User: The target is tRNA-dihydrouridine(16/17) synthase [NAD(P)(+)] from Emiliania huxleyi. Its site combines a helix rich in alanine and leucine with nearby strands and loops. The binder is an 83-residue minibinder.

Target: RLVLAPMVGASELPFRLLSRKYGADLCYTPMIYSARFVEDDAYRQAELRTAPGDAPLVAHFCGNCPATLLKAARLAEPHVCAVDLNLGCPQRVAHSGNFGSYLCATAEGRATVLSIVRTLSSHLRVPVFCKIRLLDELDETLSFVRQLRDAGCALLAVHGRYRGSATRRRDGPAHLEQVAAVVAEVKRAAGEQMPVLSNGNVRSAADLLSALAATGADGVMSAEGALDDPAIF

Starting binder: HHHNYNLPSGGSPEGRKALLAAILALFRELLDRIIARGGKSPERAREFRAEYDRLADRMLAAPRADRPAIYAELARLFRRVEQ

Structure prediction before any mutation:
């Protein structure tokens, strides 16, 4: 089965695995609760077992504790090509658990995120990716993106919609112009330029290509695994 | 202590080019699936694939700044194929 979102690990696999025999995309796990992954062996085995066979796997974690996330990531490390932080989930469970996009909503939460990224990137043998939503103000988004890069984020997926708040609606069209601004900000770096993926609801292959055209992003990602839906084709 | 494979970083020119090639391979596979589902004649299918391959070759040769325009051409191709 082909996963349609181009979730290519920028540092490890695309250069070596451009063979059509193995495919060209990354397979993300569903969102994994990091504390439960550490504590519950049956949960851990199930989350790793549901990964596609030979496709490169990314472990997609949520949480807010650097130590817990490091433990979870180390347990996943032998089985994955990268570890990803879910920093964009806007659901009620993320609000009550203070993870996902809600963790990014405050300066204190963003400092916690940066601590997590530094901890993971300095201790793991695999790269650390991040998946975020736009913050309420573009300048906040751009500052956070620079900080994530500097903390060791190796690939950033940006959902072009807000989390949803009293001042910014979650619904409506994706703000691809703000995703383009993120891409432009990253491209201004003098050294290595962190790859940026445009992430949003996908209705067709043409929509994926149009998002790449509009944003200048290095790739696209489906926000919720929508590309496995036959209706997209 | 950290063991890393000696692979190009995704932010390096080599890593960015590898990422681009992977994306183009993915969309090539999507094109093939859409063509097969749509019941295109063999001749029409060859024409669509040839157009894709020309655009992909242009993309691989293009400066990064020129890629958005080529992605727009690819989007238009896919809309035609999906009809």

How should I read the results?

Expert: Structures and outcomes alike are computed predictions, not measurements. Each mutant edits the binder and is compared with the working design, the best so far.

User: What do N4P, R16L and A18M do?

Expert: Loop residue N4 grazes target R125; in helix 1, R16 grazes target Q193 and A18 has no steady partner. Predicted binding is stronger, and this becomes the working design. The pose shifts, L16 rests against target D218, M18 brushes target R1, and P4 makes no lasting contact. Leucine may fit more snugly than arginine, but no edit is isolated.

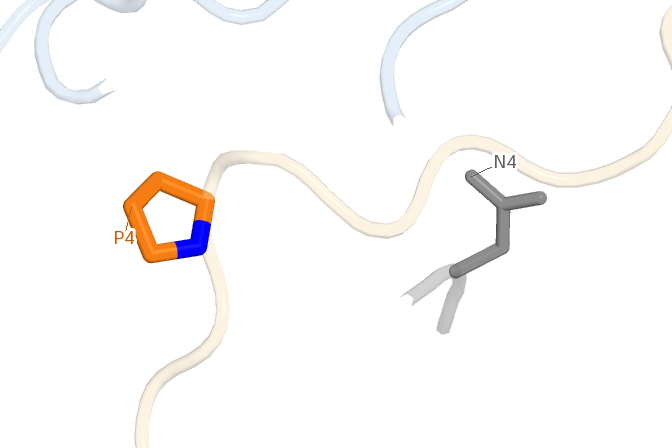
N4P, with the old binder laid onto the new pose, old side chain gray and new orange; target residues, otherwise blue, are too distant to appear. The close-ups each come from a single predicted structure, whose polar contacts are dashed; the discussion ignores those that don't recur across predictions.

User: What about H1N, S9P and L19M?

Expert: H1 is free of the target, S9 hydrogen-bonds to target E192, and L19 lies against target R1 and D218. Predicted affinity is essentially unchanged, so the working design stays. Neither N1 nor P9 holds a contact, while M19 meets target P195 and D218. The serine's hydrogen bond looks dispensable, unless methionine offsets its loss.

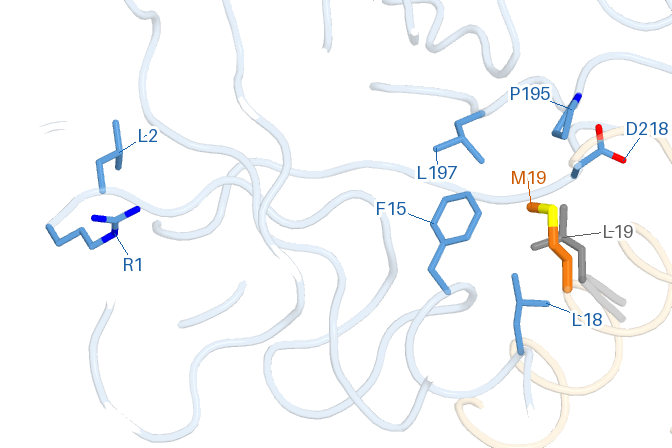
L19M near target R1, P195, L197 and D218.

User: And P8D, L19W, A25I and P68L?

Expert: P8 grazes target R1, L19 meets target R1 and D218, A25 meets target Y22, and P68, in helix 3, meets target A213. The calculation disfavors this mutant. In a shifted pose, W19 keeps only target R1, I25 loses its partner, and D8 brushes target P127 and E192, although L68 adds target G216. The bulkier side chains may displace the binder.

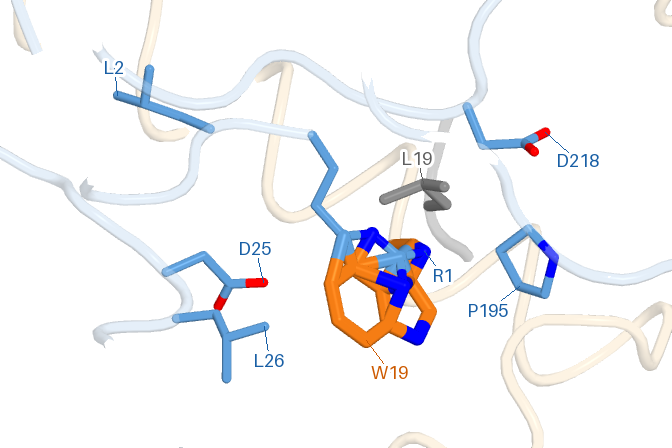
L19W near target R1, P195 and D218.

User: How do G11Y, L26F, Y71F and A75F fare?

Expert: G11 shares a backbone hydrogen bond with target Q193, and L26 touches target L2, F15 and L18. Y71 covers target L209, L212 and A213, with A75 also on L209. Predicted affinity falls sharply. Y11 keeps the backbone bond, F71 keeps its partners, and F26 and F75 find new ones, but the binder loses hydrogen bonds to target E192 and S210. The added rings may crowd the interface.

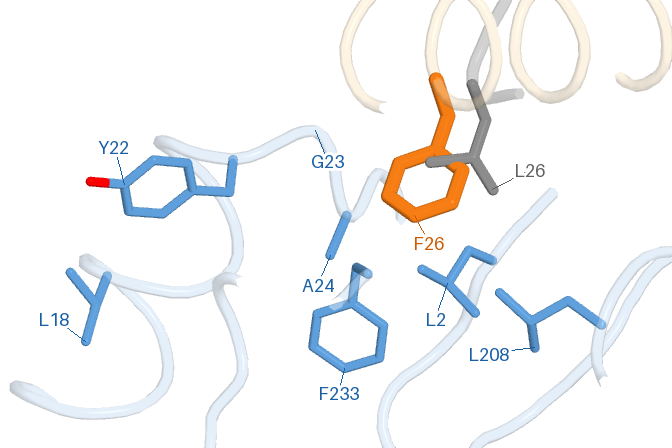
L26F near target L2, G23, L208 and F233.

User: What happens with G11S, S12E and L16V?

Expert: G11 bonds to target Q193, S12 skims target E192, and L16 rests on target D218. Predicted binding is weaker. V16 keeps its partner, but the pose moves, S11 and E12 disengage, and binder Y5 and L7 leave target C81. The loop may need glycine's flexibility, or target E192 may repel the new glutamate.

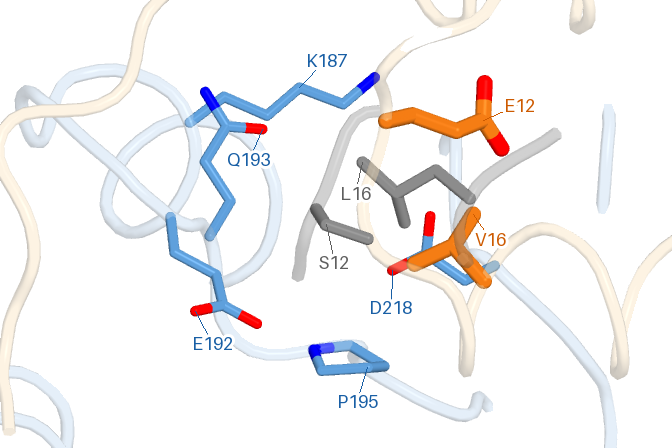
L16V and S12E near target E192, Q193 and D218.

User: And A21L, F27Y and R64Q?

Expert: A21 has no steady partner, and F27 sits on target A205, L208 and L209. R64 hydrogen-bonds to target Q193 and lies against target K187 despite their like charges. The calculation strongly disfavors this mutant. The pose shifts, L21 stays free, Y27 keeps the same neighbors, and Q64 loses the hydrogen bond. That loss, or a hydroxyl in a nonpolar patch, could be responsible.

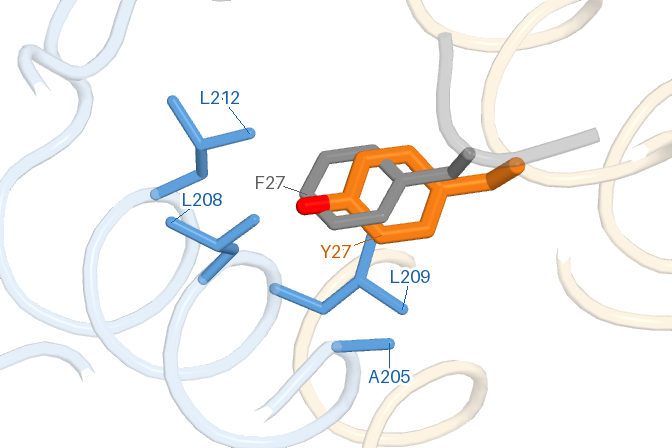
F27Y near target A205, L208, L209 and L212.

User: What of G11K, L19N, A25M and Y71V?

Expert: G11 bonds to target Q193, L19 meets target R1 and D218, A25 meets target Y22, and Y71 covers target L209, L212 and A213. These edits are predicted to impair binding severely. The binder cannot be placed reliably, so its new contacts are unknown. Removing the leucine and the aromatic ring plausibly costs hydrophobic packing.

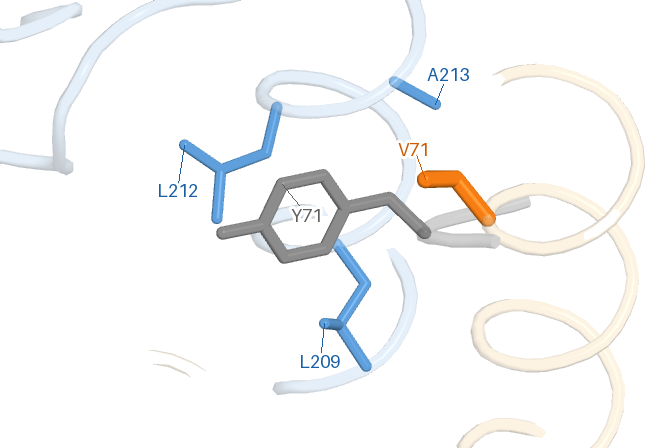
Y71V, laid onto the earlier pose, near target L209, L212 and A213.

User: How about Y5H, L19K and E29K?

Expert: Y5 lies on target H79, V80 and C81, and L19 on target R1 and D218. E29 touches target L18 and forms a salt bridge with target K21. Predicted binding is much weaker. The binder shifts, H5 only grazes target R125 and V126, both lysines lack steady partners, and binder G11 loses its backbone bond. Target R1 and K21 may repel the added positive charges.

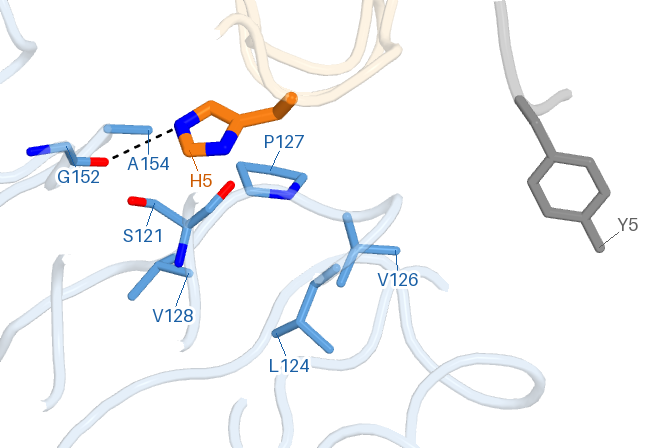
Y5H near target V126 and P127, with the old binder laid onto the new pose.

User: And P4V, G11D, F27P and E29D?

Expert: P4 is free, G11 bonds to target Q193, F27 covers target A205, L208 and L209, and E29 pairs with target K21. The combination is predicted to be very harmful. No dependable pose emerges. Proline may break helix 1 while removing its aromatic contact, though the other edits could contribute.

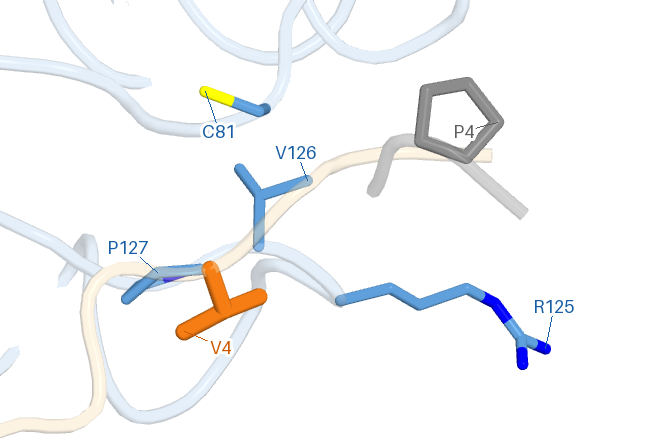
P4V, laid onto the earlier pose, near target C81, R125, V126 and P127.

User: What do H1N, S9P and I23N do?

Expert: H1 is free, S9 bonds to target E192, and I23, in helix 1, skims target L212, D218 and G219. Predicted affinity rises, and all three edits join the working design. N1 stays free, P9 grazes target E192, and N23 adds a light touch on target V220. The shifted pose brings binder L19 onto target P195 and L197. H1N and S9P made no difference alongside L19M, which points tentatively to I23N, whose amide may suit the target's loop backbone.

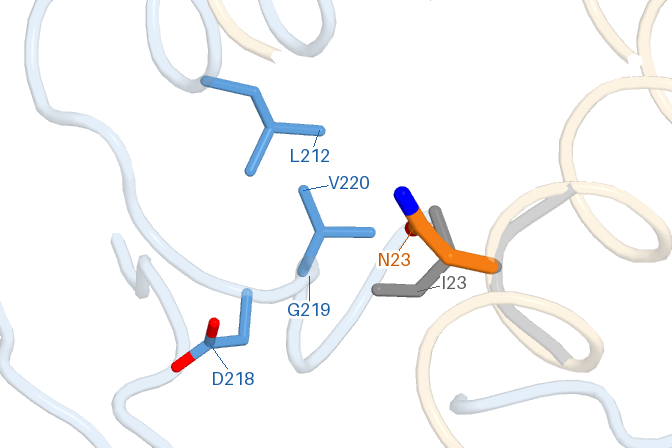
I23N near target L212, D218, G219 and V220, with the old binder laid onto the new pose.

User: What about L30I, R33V, R37M and A75N?

Expert: L30 and R33 lean on target L227, R37 forms a salt bridge with target D228, and A75 meets target L209. Predicted affinity falls steeply, and the pose is too uncertain to read. Methionine cannot keep the salt bridge, beta-branched residues may destabilize helix 1, and asparagine may sit poorly against leucine.

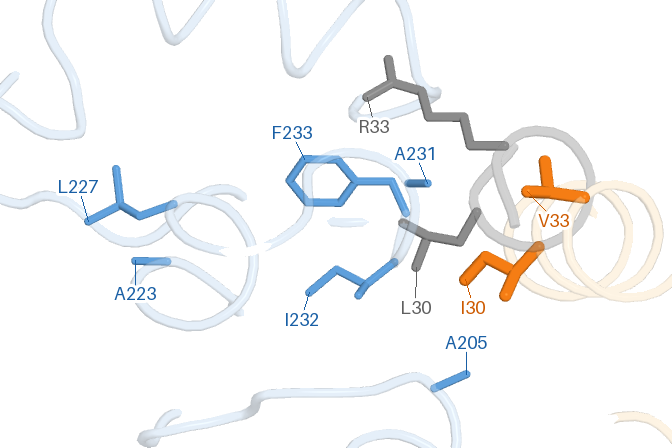
L30I and R33V with target L227, A231, I232 and F233.

User: And N6F, A22V and R64D?

Expert: N6 and A22 lack steady partners. R64 lies beside target K187, bonds to target Q193 and pairs with target D218. The edits are predicted to impair binding. F6 reaches target L26, V22 reaches target Y22, and D64 forms a salt bridge with target K187, but the pose shifts and binder L19 leaves target P195 and L197. Losing that packing and arginine's polar bonds may outweigh the gains.

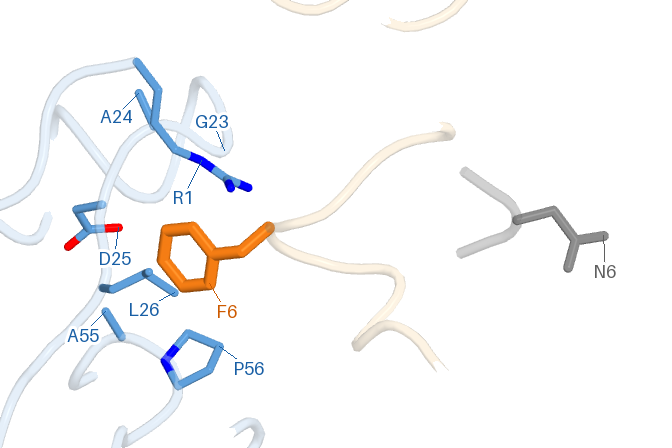
N6F near target L26 and P56, with the old binder laid onto the new pose.

User: How do Y5F, G11D, L16V and R33Q fare?

Expert: Y5 bonds to the backbone of target D54 and touches target P56 and C81. G11 bonds to target Q193, L16 meets target P195, and R33 meets target L227. Predicted binding is far weaker. In a shifted pose, F5 and V16 still pack, but D11 and Q33 only graze the target. Binder positions 5, 11 and 64 lose their hydrogen bonds, a likely cost.

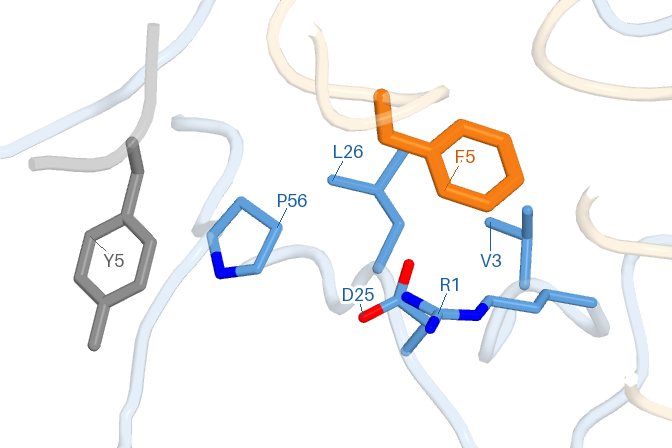
Y5F near target L26 and P56, with the old binder laid onto the new pose.

User: What happens with L26V, R37H and Y71E?

Expert: L26 skims target V3 and V220, R37 pairs with target D228, and Y71 covers target L209, L212 and A213. This mutant is heavily disfavored by the calculation. The binder moves, V26 finds target F15, and H37 disengages. E71 bonds to the backbone of target A213 but leaves L209. A carboxylate probably suits this nonpolar patch poorly, and the lost salt bridge may also matter.

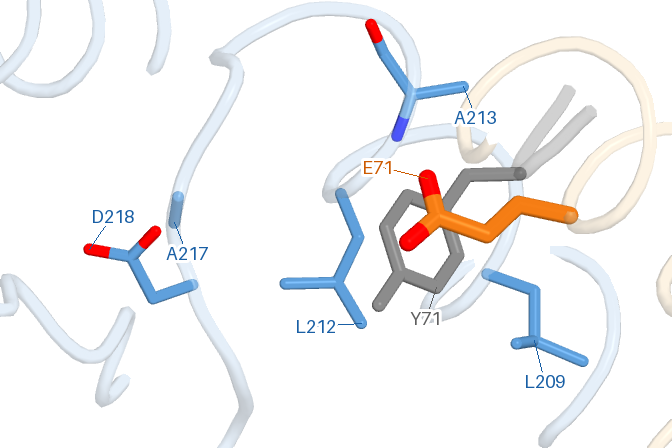
Y71E near target L209, L212 and A213.

User: And G10L, L19M, L26F and K40S?

Expert: G10 brushes target A154, Q193 and P195, while L19 rests on target P195, L197 and D218. L26 skims target V3 and V220, and loop residue K40 is free. The calculation favors this mutant, which becomes the working design. With a shift in pose, L10 settles against target F129, L155 and P195. M19 keeps target P195 and D218, F26 grazes target L18 and L208, and S40 stays free. Leucine's new hydrophobic contacts are a plausible cause, though G10L is not tested alone.

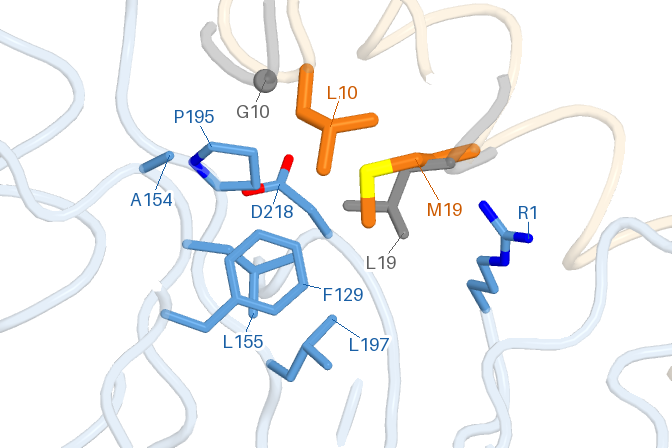
L19M and G10L near target F129, L155, P195 and D218.

User: What of P4N, A22M and F26L?

Expert: All three touch the target lightly: P4 at C81, A22 at L17 and L18, and F26 at L18 and L208. The edits are predicted to be harmless but bring no gain, so the working design stays. N4 is free, M22 meets target R1 and A24, and L26 meets target L18. The contacts do not explain why this extra packing adds nothing.

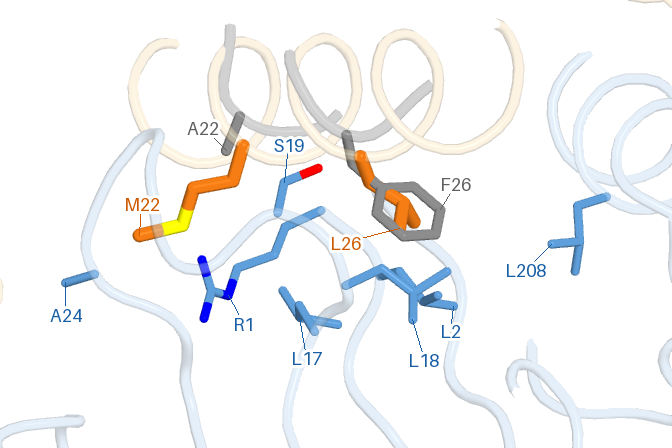
F26L and A22M near target R1, L18, A24 and L208.

User: How about P9F, L16Y, F78W and E82K?

Expert: P9 grazes target E192, and L16 meets target P195. In helix 3, F78 covers target A205, A206 and L209, and E82 skims target S204 through A206. Predicted affinity falls greatly. F9 is free, Y16 bonds to target D218, W78 keeps its partners, and K82 reaches target F233. However, the pose shifts, and binder L7, L10 and G11 lose their links to target C81, P195 and Q193, respectively. The larger rings may pry that loop away.

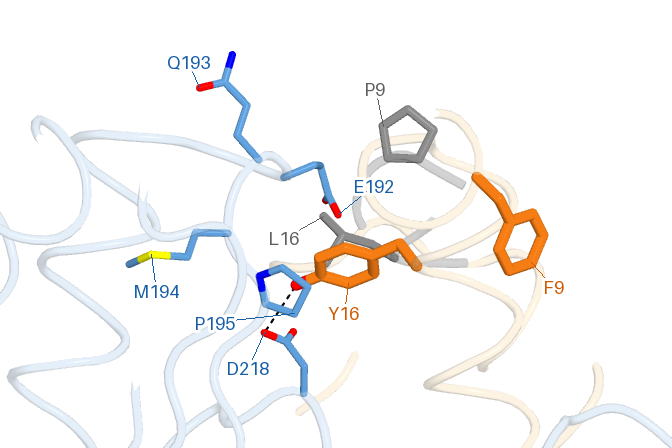
L16Y and P9F near target E192, Q193, P195 and D218.

User: Which design is best overall?

Expert: The one carrying H1N, N4P, S9P, G10L, R16L, A18M, L19M, I23N, L26F and K40S. Its predicted binding is much stronger than the starting binder's, and its interface is modelled with confidence.

Final binder: NHHPYNLPPLGSPEGLKMMLAANLAFFRELLDRIIARGGSSPERAREFRAEYDRLADRMLAAPRADRPAIYAELARLFRRVEQ

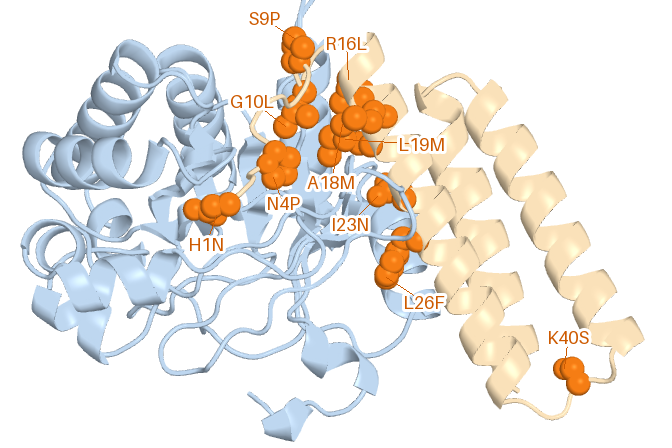
The final complex, target pale blue and binder pale orange, with side chains that differ from the start as orange spheres.

User: What does this target want from a binder?

Expert: The predictions favor a nonpolar face over the target helix from A205 to A213, centered on L209. The binder supplies aromatic F27, Y71 and F78, supported by P68, L74 and small A75. They also favor aliphatic L10, L16 and M19 around target P195, with L10 reaching target F129 and L155, and binder L7 on target C81.

The favored polar links run from binder G11 and R64 to target Q193, from binder N23 to the backbone of target D218, and from binder R79 to target D207.

Because edits come in groups, the cautions are inferences. The predictions disfavor mutants that replace binder G11, F27, R64 or Y71, enlarge A75, or put a polar, charged or very bulky side chain at position 19. They favor keeping the binder's loop seated on target Q193 and P195 over trading those contacts for new ones at the edges.